The target was a mechanosensitive ion channel family protein from Pseudomonadota.

Target sequence: DHRPLYIPNSVFSSISVENPGRMTNRRIETELGLRYEDSDKVGVIVEDIRTMLQQNDKIDTKQTLLVYFNQFADSSLNIMEYCFTKTTVWAEWLDSQQEVYLKMIDIVHQNGADFAFPSQTVYIEKSSPVSP

Starting nanobody, numbered sequentially rather than by an antibody scheme: DVQLVESGGGLVQPGGSLRLSCAASGFTSGIYLMGWFRQAPGKEREFIGAIFWSSGRTFYAVSVKGRFTISRDNSKNTLYLQMNSLRPEDTAVYYCAAERDTYGGGGLAERYWGQGTLVTVSS

Backbone model:
């Protein structure tokens, strides 16, 4: 099935020459927010995501590749992900990005973790019972 | 023309320090991210660390943890790598890389590489 694709006018051919001076690449960059209750799982999730990217044949592992626990946010523990695809073709990049995101979701769930929601602490005021 | 020029490489004894500079010129709009890589003889190019240009946030490879510091001077468009407690395994050609967003969307990034500067750590 043939579908029209958006191809940016500024797309450049990849150069395979060592130290070419200039390259055009396509970046996959996102941030995952995990629940604070999953704090003991963050390290393993970071390493599993890094390994998945390093073993993914669509990712250019010779370029910048960052997977780090990046921030204690208000309602989440944030993991930053940053990498480049081998392809510069827009449609192929979209496909690679979707694959990476779906694998990241799988990794989070396989480690027994889940994504954060905005949250608040609710205090419930009661008469203090006398403890034995 | 965008150019990245590394400097500061040389011969240093184990335990010594060096500071590398990477002068960026020809950027008419902002730099998104700059970083350092190195390549030892017979080895693959290795990521060392990066700095997001606007925020100044830095990230480092485990191999250089606590020994190397990346900084920048926005007014001079210059990236620095302070290397302390150098070891013979740090011997490599060190490359500066820079990234600028393009307005085309789709994750497009223009990447630029310098020519490298040699660091040799030996007694």

None of these binders was made or tested; their structures and binding effects are all predictions.

## Thr58Pro + Tyr103Arg + Leu108Tyr

Computed binding went down when Thr58Pro + Tyr103Arg + Leu108Tyr was applied to the starting nanobody, the first parent. Of the replaced residues, only Leu108 had steadily touched the target, at its Arg26. The mutant could not be placed reliably, so its contacts offered no explanation and no single substitution could be blamed. The parent was kept.

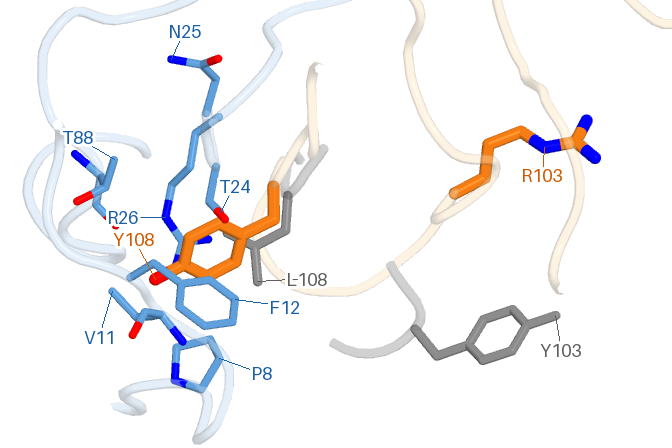
Leu108Tyr and Tyr103Arg laid onto the parent's pose, with old side chains gray, new ones orange and target residues, including Thr24, Arg26 and Thr88, blue. These views use one predicted model apiece and draw its polar contacts as dashes; the text counts only contacts that most of the models share.

## Ala109Thr

Ala109Thr, in CDR3, produced a large predicted gain. Alanine had made a backbone-to-backbone hydrogen bond with Asn25 on a target strand. Threonine kept it, added a hydrogen bond to target Arg27 and rested against target Phe84. Its hydroxyl and methyl groups probably suited this half-polar, half-aromatic spot.

Nearby, binder Glu99 traded its salt bridge with target Arg27 for a hydrogen bond to target Thr64, and binder Tyr32 and Gly105 gained contacts with target Tyr82 and Arg26, respectively. This mutant became the parent.

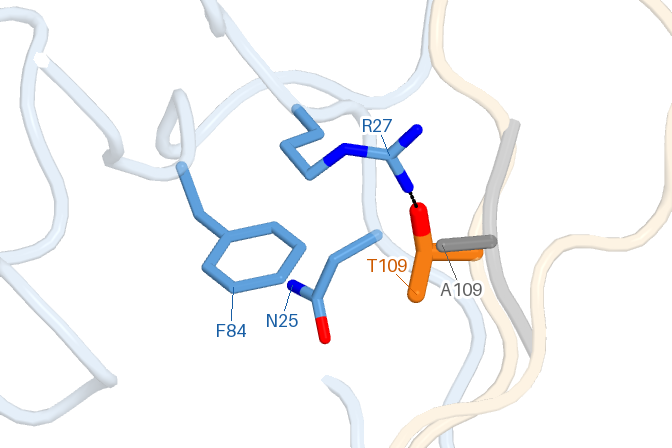
Ala109Thr beside target Asn25, Arg27 and Phe84.

## Arg57Lys + Gly106Pro + Arg111Leu

Predicted affinity rose with Arg57Lys + Gly106Pro + Arg111Leu. In CDR3, Pro106 retained glycine's backbone hydrogen bond to target Arg26 and brought its ring against Trp90 and Trp93 on a target helix. Leu111 gave up arginine's hydrogen bond to target Gln63 but still lay against the target's Asn25, Gln63 and Phe84, and now Met23 too. In CDR2, Lys57 only grazed target Asn70, where arginine had made hydrogen bonds.

The added nonpolar contact plausibly outweighed the lost bonds, although the pose shifted and the effects could not be separated. All three substitutions were carried forward.

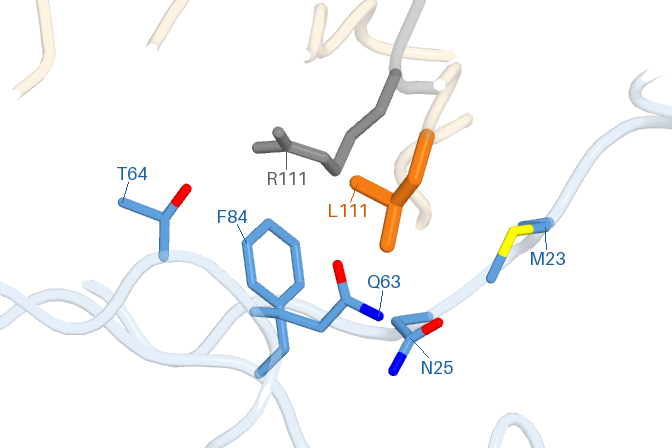
Arg111Leu among target Met23, Asn25, Gln63, Thr64 and Phe84.

## Arg100Lys + Thr102Val

With Arg100Lys + Thr102Val, computed binding went up. Neither CDR3 position touched the target consistently, before or after, so direct contacts did not explain the gain. Binder Gly104 picked up a backbone hydrogen bond to target Arg26, which may reflect a change in how the loop sat. Both substitutions joined the parent.

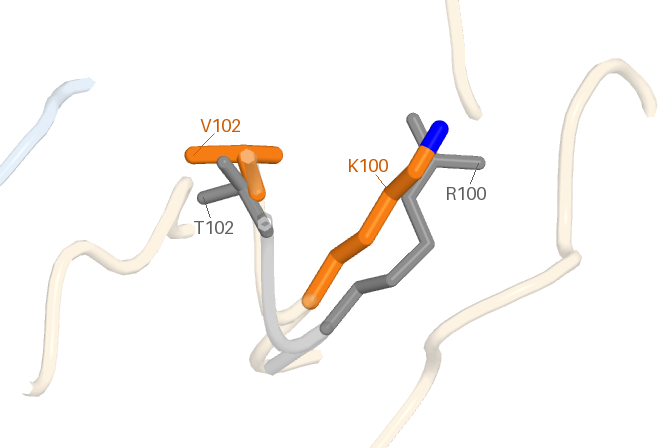
Arg100Lys and Thr102Val, with no target residue near enough to draw.

## Leu108Tyr

On its own, Leu108Tyr caused a large predicted loss. Tyrosine touched the same target residues as leucine (Thr24, Arg26 and Thr88), while binder Tyr32 stopped packing against target Glu29. Such modest changes hardly accounted for the size of the loss, though a long, flat ring may fit this surface less well than a branched aliphatic chain. Leucine stayed.

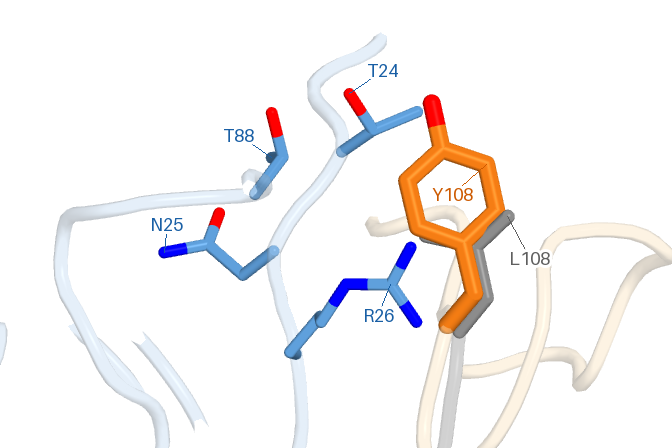
Leu108Tyr near target Thr24, Arg26 and Thr88, with the parent laid onto the mutant's pose.

## Pro106Leu

Predicted affinity fell with Pro106Leu. The backbone hydrogen bond to target Arg26 survived, but leucine reached only Trp90 of the target's tryptophan pair. The pose also moved, and the binder lost the Gly104 bond to target Arg26 and the Leu108 contact with target Thr88. Leucine is the more hydrophobic residue, so shape seemed to matter more here than greasiness. The parent kept its proline.

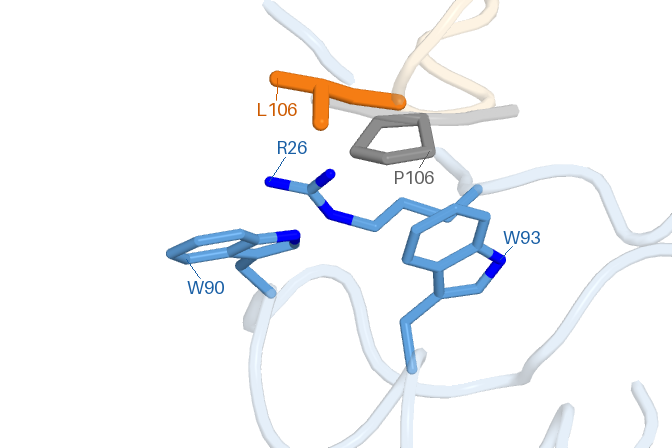
Pro106Leu with target Arg26, Trp90 and Trp93.

## Pro106Gln

Pro106Gln left computed binding about level. Glutamine kept the backbone bond to target Arg26, lay against both target Trp90 and Trp93, and hydrogen-bonded to Trp90. Set beside the leucine result, this suggested that covering both rings counted for more than proline's rigidity. Binder Gly104 again lost its bond to target Arg26, this time without an evident net cost. With no gain, the parent was unchanged.

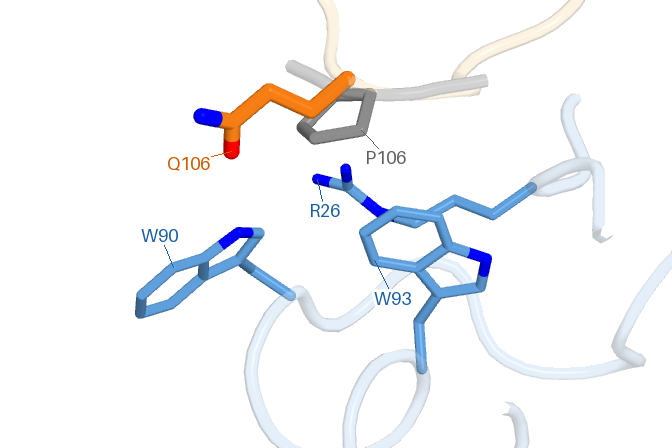
Pro106Gln with target Arg26, Trp90 and Trp93.

## Pro106Gly + Thr109Ala

Restoring two starting residues, Pro106Gly + Thr109Ala, gave a predicted loss. Both positions held their backbone hydrogen bonds, but glycine had no side chain to offer target Trp90 and Trp93. Alanine still touched target Phe84 while losing the bond to target Arg27, and binder Glu99 switched from target Thr64 back to Arg27. Either reversal could have contributed, and neither was kept.

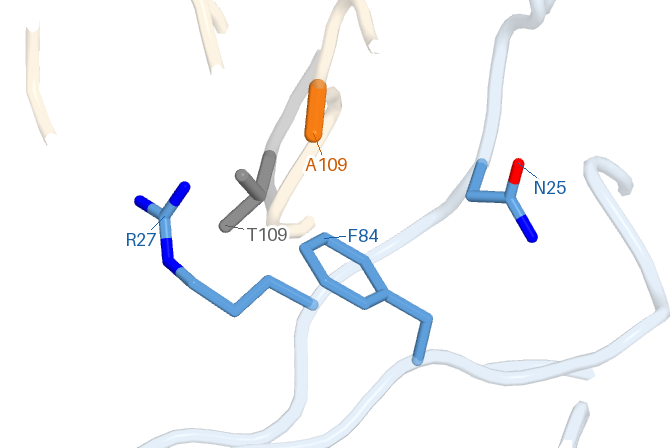
Thr109Ala beside target Asn25, Arg27 and Phe84.

## Lys57Trp + Glu99Trp

Computed binding went down sharply for Lys57Trp + Glu99Trp. In the parent, Lys57 merely brushed target Asn70, whereas Glu99, early in CDR3, hydrogen-bonded to the target's Thr64 and Tyr82 and leaned on its Phe84. A bulky indole might not fit among those neighbors, but the mutant had no trustworthy pose to show this, and Trp57 may also have hurt. The pair was discarded.

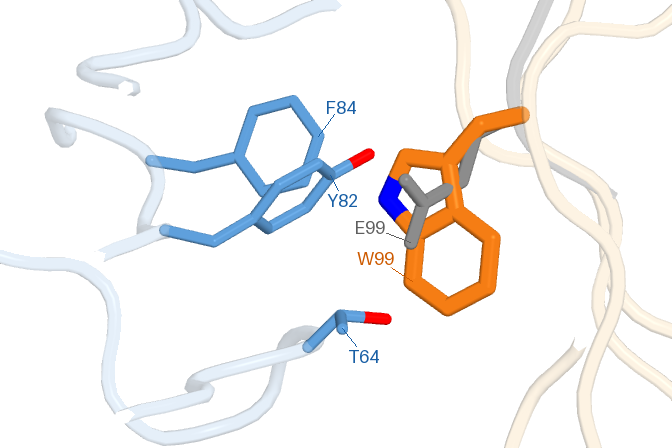
Glu99Trp laid onto the parent's pose near target Thr64, Tyr82 and Phe84.

## Leu111Tyr

Leu111Tyr made predicted affinity fall steeply. Tyrosine preserved the backbone pairing with target Met23 and the contact with target Phe84, and even formed a hydrogen bond to target Thr64. However, it gave up leucine's packing against the target's Met23, Asn25 and Gln63, and binder Thr109 lost its bond to target Arg27. A new polar contact apparently could not repay the loss of a snug fit, and Leu111 remained.

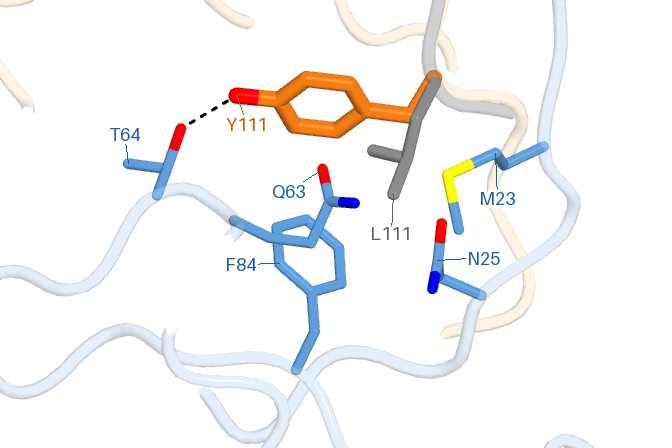
Leu111Tyr among target Met23, Asn25, Gln63, Thr64 and Phe84, with the parent laid onto the mutant's pose.

## Phe52Val + Phe59Ile

A large predicted loss followed Phe52Val + Phe59Ile in CDR2. Phe52 had covered target Leu66 and Tyr82, while Phe59 had spread over target Leu66, Tyr68, Asn70 and Met80. In the mutant's shifted pose, valine made no lasting contact and isoleucine reached only Tyr68. The smaller side chains were still hydrophobic but probably lacked the reach to cover this largely nonpolar face of the target's strands. Both phenylalanines were retained.

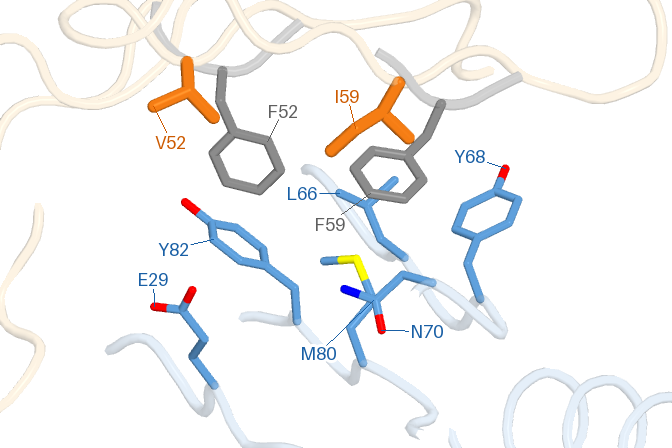
Phe52Val and Phe59Ile facing target Glu29, Leu66, Tyr68, Asn70, Met80 and Tyr82.

## Leu33Trp

With Leu33Trp in CDR1, computed binding went far down. Leucine had sat against target Tyr82, a residue also contacted by binder Tyr32, Phe52 and Glu99. Tryptophan may have been too large for that crowded spot, although no dependable model of the complex emerged to confirm it. The substitution was dropped.

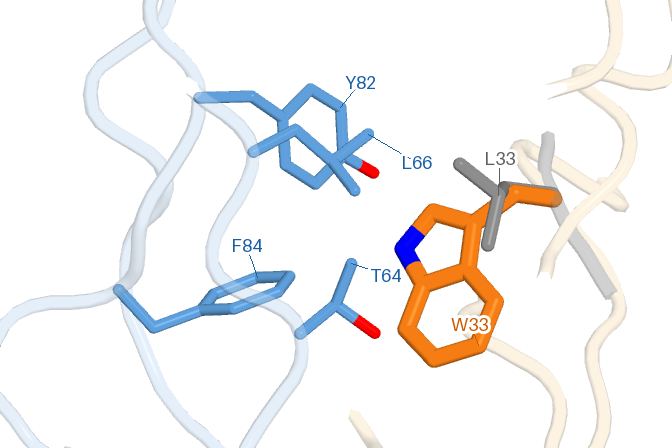
Leu33Trp laid onto the parent's pose near target Thr64, Leu66, Tyr82 and Phe84.

## Phe52Val + Glu99Met + Gly107Glu

Predicted affinity fell heavily with Phe52Val + Glu99Met + Gly107Glu. The substitutions removed a ring that had touched target Leu66 and Tyr82, took away the carboxylate bonded to target Thor64 and Tyr82, and added a charged side chain where glycine had paired with the backbone of target Arg27. Any of these could have been harmful, but the mutant's placement was too uncertain to tell. None was carried forward.

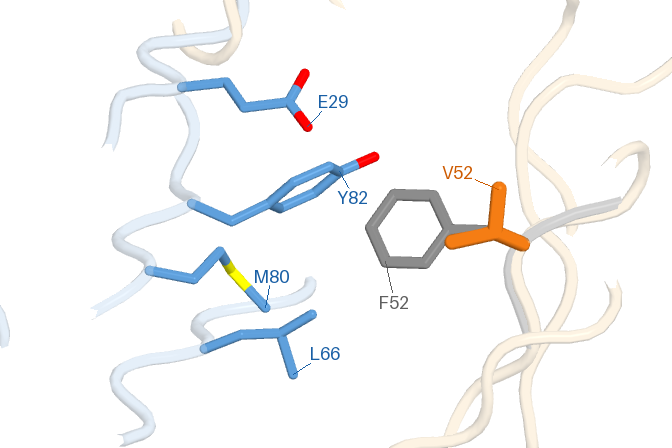
Phe52Val laid onto the parent's pose near target Glu29, Leu66, Met80 and Tyr82.

## Glu99Asn

The single substitution Glu99Asn brought a large predicted loss. Asparagine still hydrogen-bonded to target Tyr82 and touched target Phe84, but the bond to target Thr64 was gone. Being shorter and neutral, it probably could not link Thr64 and Tyr82 as glutamate had, though length and charge could not be told apart as causes. Glutamate stayed in place.

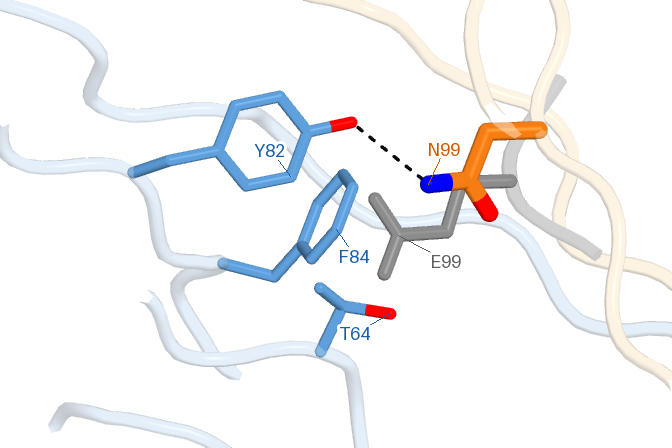
Glu99Asn with target Thr64, Tyr82 and Phe84.

## Lys57Ala + Gly104Leu

For Lys57Ala + Gly104Leu, computed binding went down a long way. Alanine gave up only a marginal contact with target Asn70, while Leu104 lost glycine's backbone bond to target Arg26. Elsewhere in CDR3, Glu99 left target Thr64 and Phe84 for target Arg27, and binder Asp101 lost its salt bridge to that arginine. Glycine permits backbone angles that leucine disfavors, so a reshaped loop was one possible cause. The parent stood.

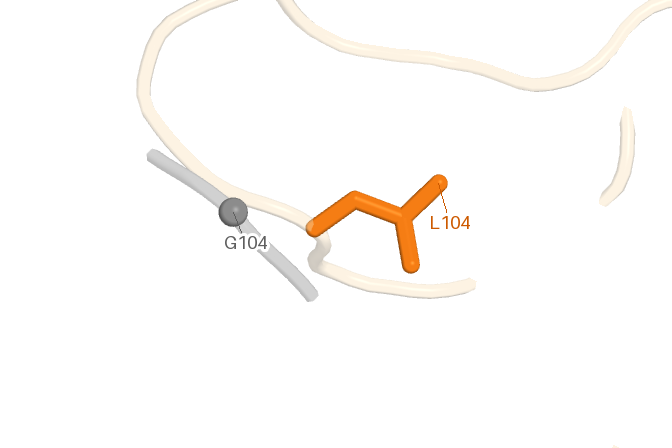
Gly104Leu, with the parent laid onto the mutant's pose and no target residue close enough to draw.

## Ser29Phe + Pro106Gly + Leu111Arg

Ser29Phe + Pro106Gly + Leu111Arg led to a steep fall in predicted affinity. Position 29, in CDR1, had no stable target contact with either side chain. Gly106 lost the packing against target Trp90 and Trp93, and Arg111 regained its hydrogen bond to target Gln63 but no longer packed against target Met23. Binder Tyr32 also let go of target Glu29. The result fitted a role for nonpolar contact at 106 and 111 without ruling out an effect of Phe29, and the mutant was set aside.

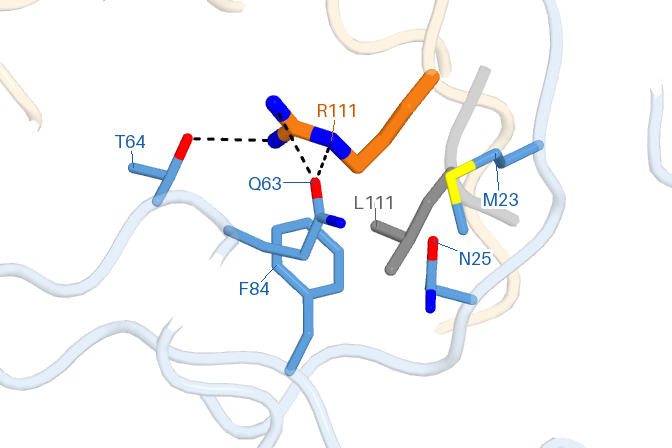
Leu111Arg among target Met23, Asn25, Gln63, Thr64 and Phe84.

## Thr109Tyr

The predicted loss from Thr109Tyr was large. Threonine had fitted between target Arg27 and Phe84 while its backbone paired with target Asn25. Tyrosine also carries a hydroxyl, but at the far end of a ring that probably needed more room than was available. This remained an inference, since the mutant could not be positioned with confidence. Threonine was kept.

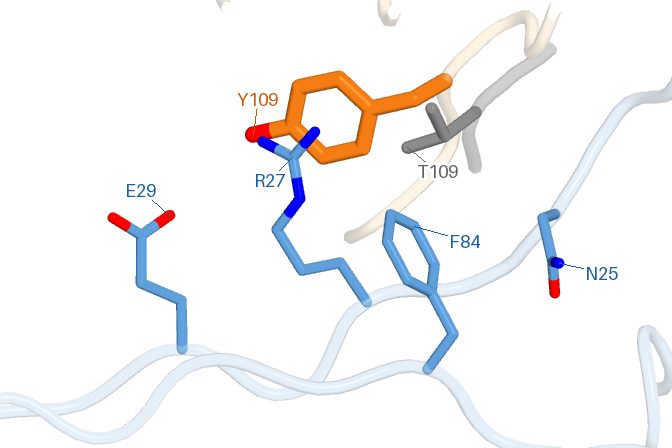
Thr109Tyr near target Asn25, Arg27, Glu29 and Phe84.

## Asp101Tyr

Computed binding went down sharply with Asp101Tyr in CDR3. Aspartate had formed a salt bridge with target Arg27, whereas tyrosine found no steady partner. Binder Glu99 paired with that arginine instead and lost its bond to target Thr64, while binder Thr109 lost its own bond to Arg27. The aspartate may therefore have both balanced the arginine's charge and supported the surrounding hydrogen bonds. The substitution was not adopted.

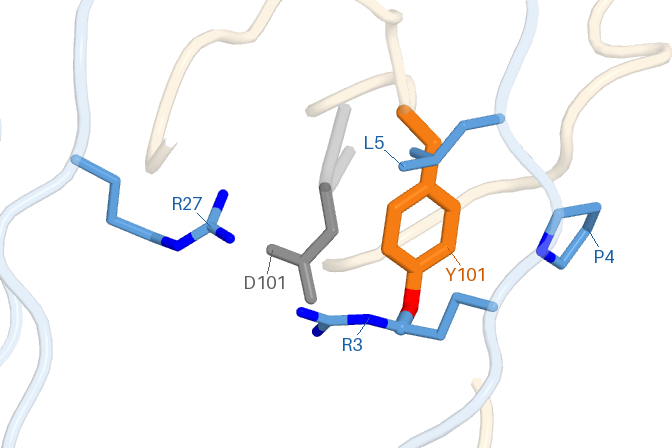
Asp101Tyr with target Arg3, Pro4, Leu5 and Arg27.

## The resulting design

The best design overall was Arg57Lys + Arg100Lys + Thr102Val + Gly106Pro + Ala109Thr + Arg111Leu. It showed a large predicted gain over the start, with a confidently modelled interface.

Final sequence: DVQLVESGGGLVQPGGSLRLSCAASGFTSGIYLMGWFRQAPGKEREFIGAIFWSSGKTFYAVSVKGRFTISRDNSKNTLYLQMNSLRPEDTAVYYCAAEKDVYGGPGLTELYWGQGTLVTVSS

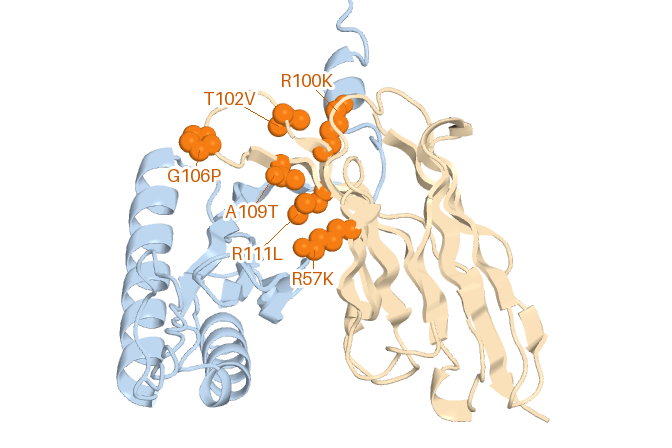
The whole final complex, with the target pale blue, the binder pale orange and side chains that differ from the start as orange spheres.

## What this target wants from a binder

The predictions favored a CDR3 whose backbone, at positions 107, 109 and 111, paired with the target strand at Arg27, Asn25 and Met23. Along that stretch, they preferred leucine at 108 and 111 and a small hydroxyl-bearing threonine at 109, the only substitution to give a predicted gain alone. Binder position 106 did best with proline or glutamine, which touched both target Trp90 and Trp93.

They also favored two acidic binder residues: Glu99 linking target Thr64 and Tyr82, and Asp101 facing target Arg27. Aromatic rings at binder positions 52 and 59, changed together or alongside other substitutions, covered the target patch of Leu66, Tyr68, Met80 and Tyr82, helped by binder Leu33.

The models argued against bulky aromatics at binder positions 33, 101, 108, 109 and 111, against shrinking the CDR2 phenylalanines, and against a shorter, neutral residue at 99. Replacing binder Gly104 or Gly107 also looked risky, though neither was changed alone.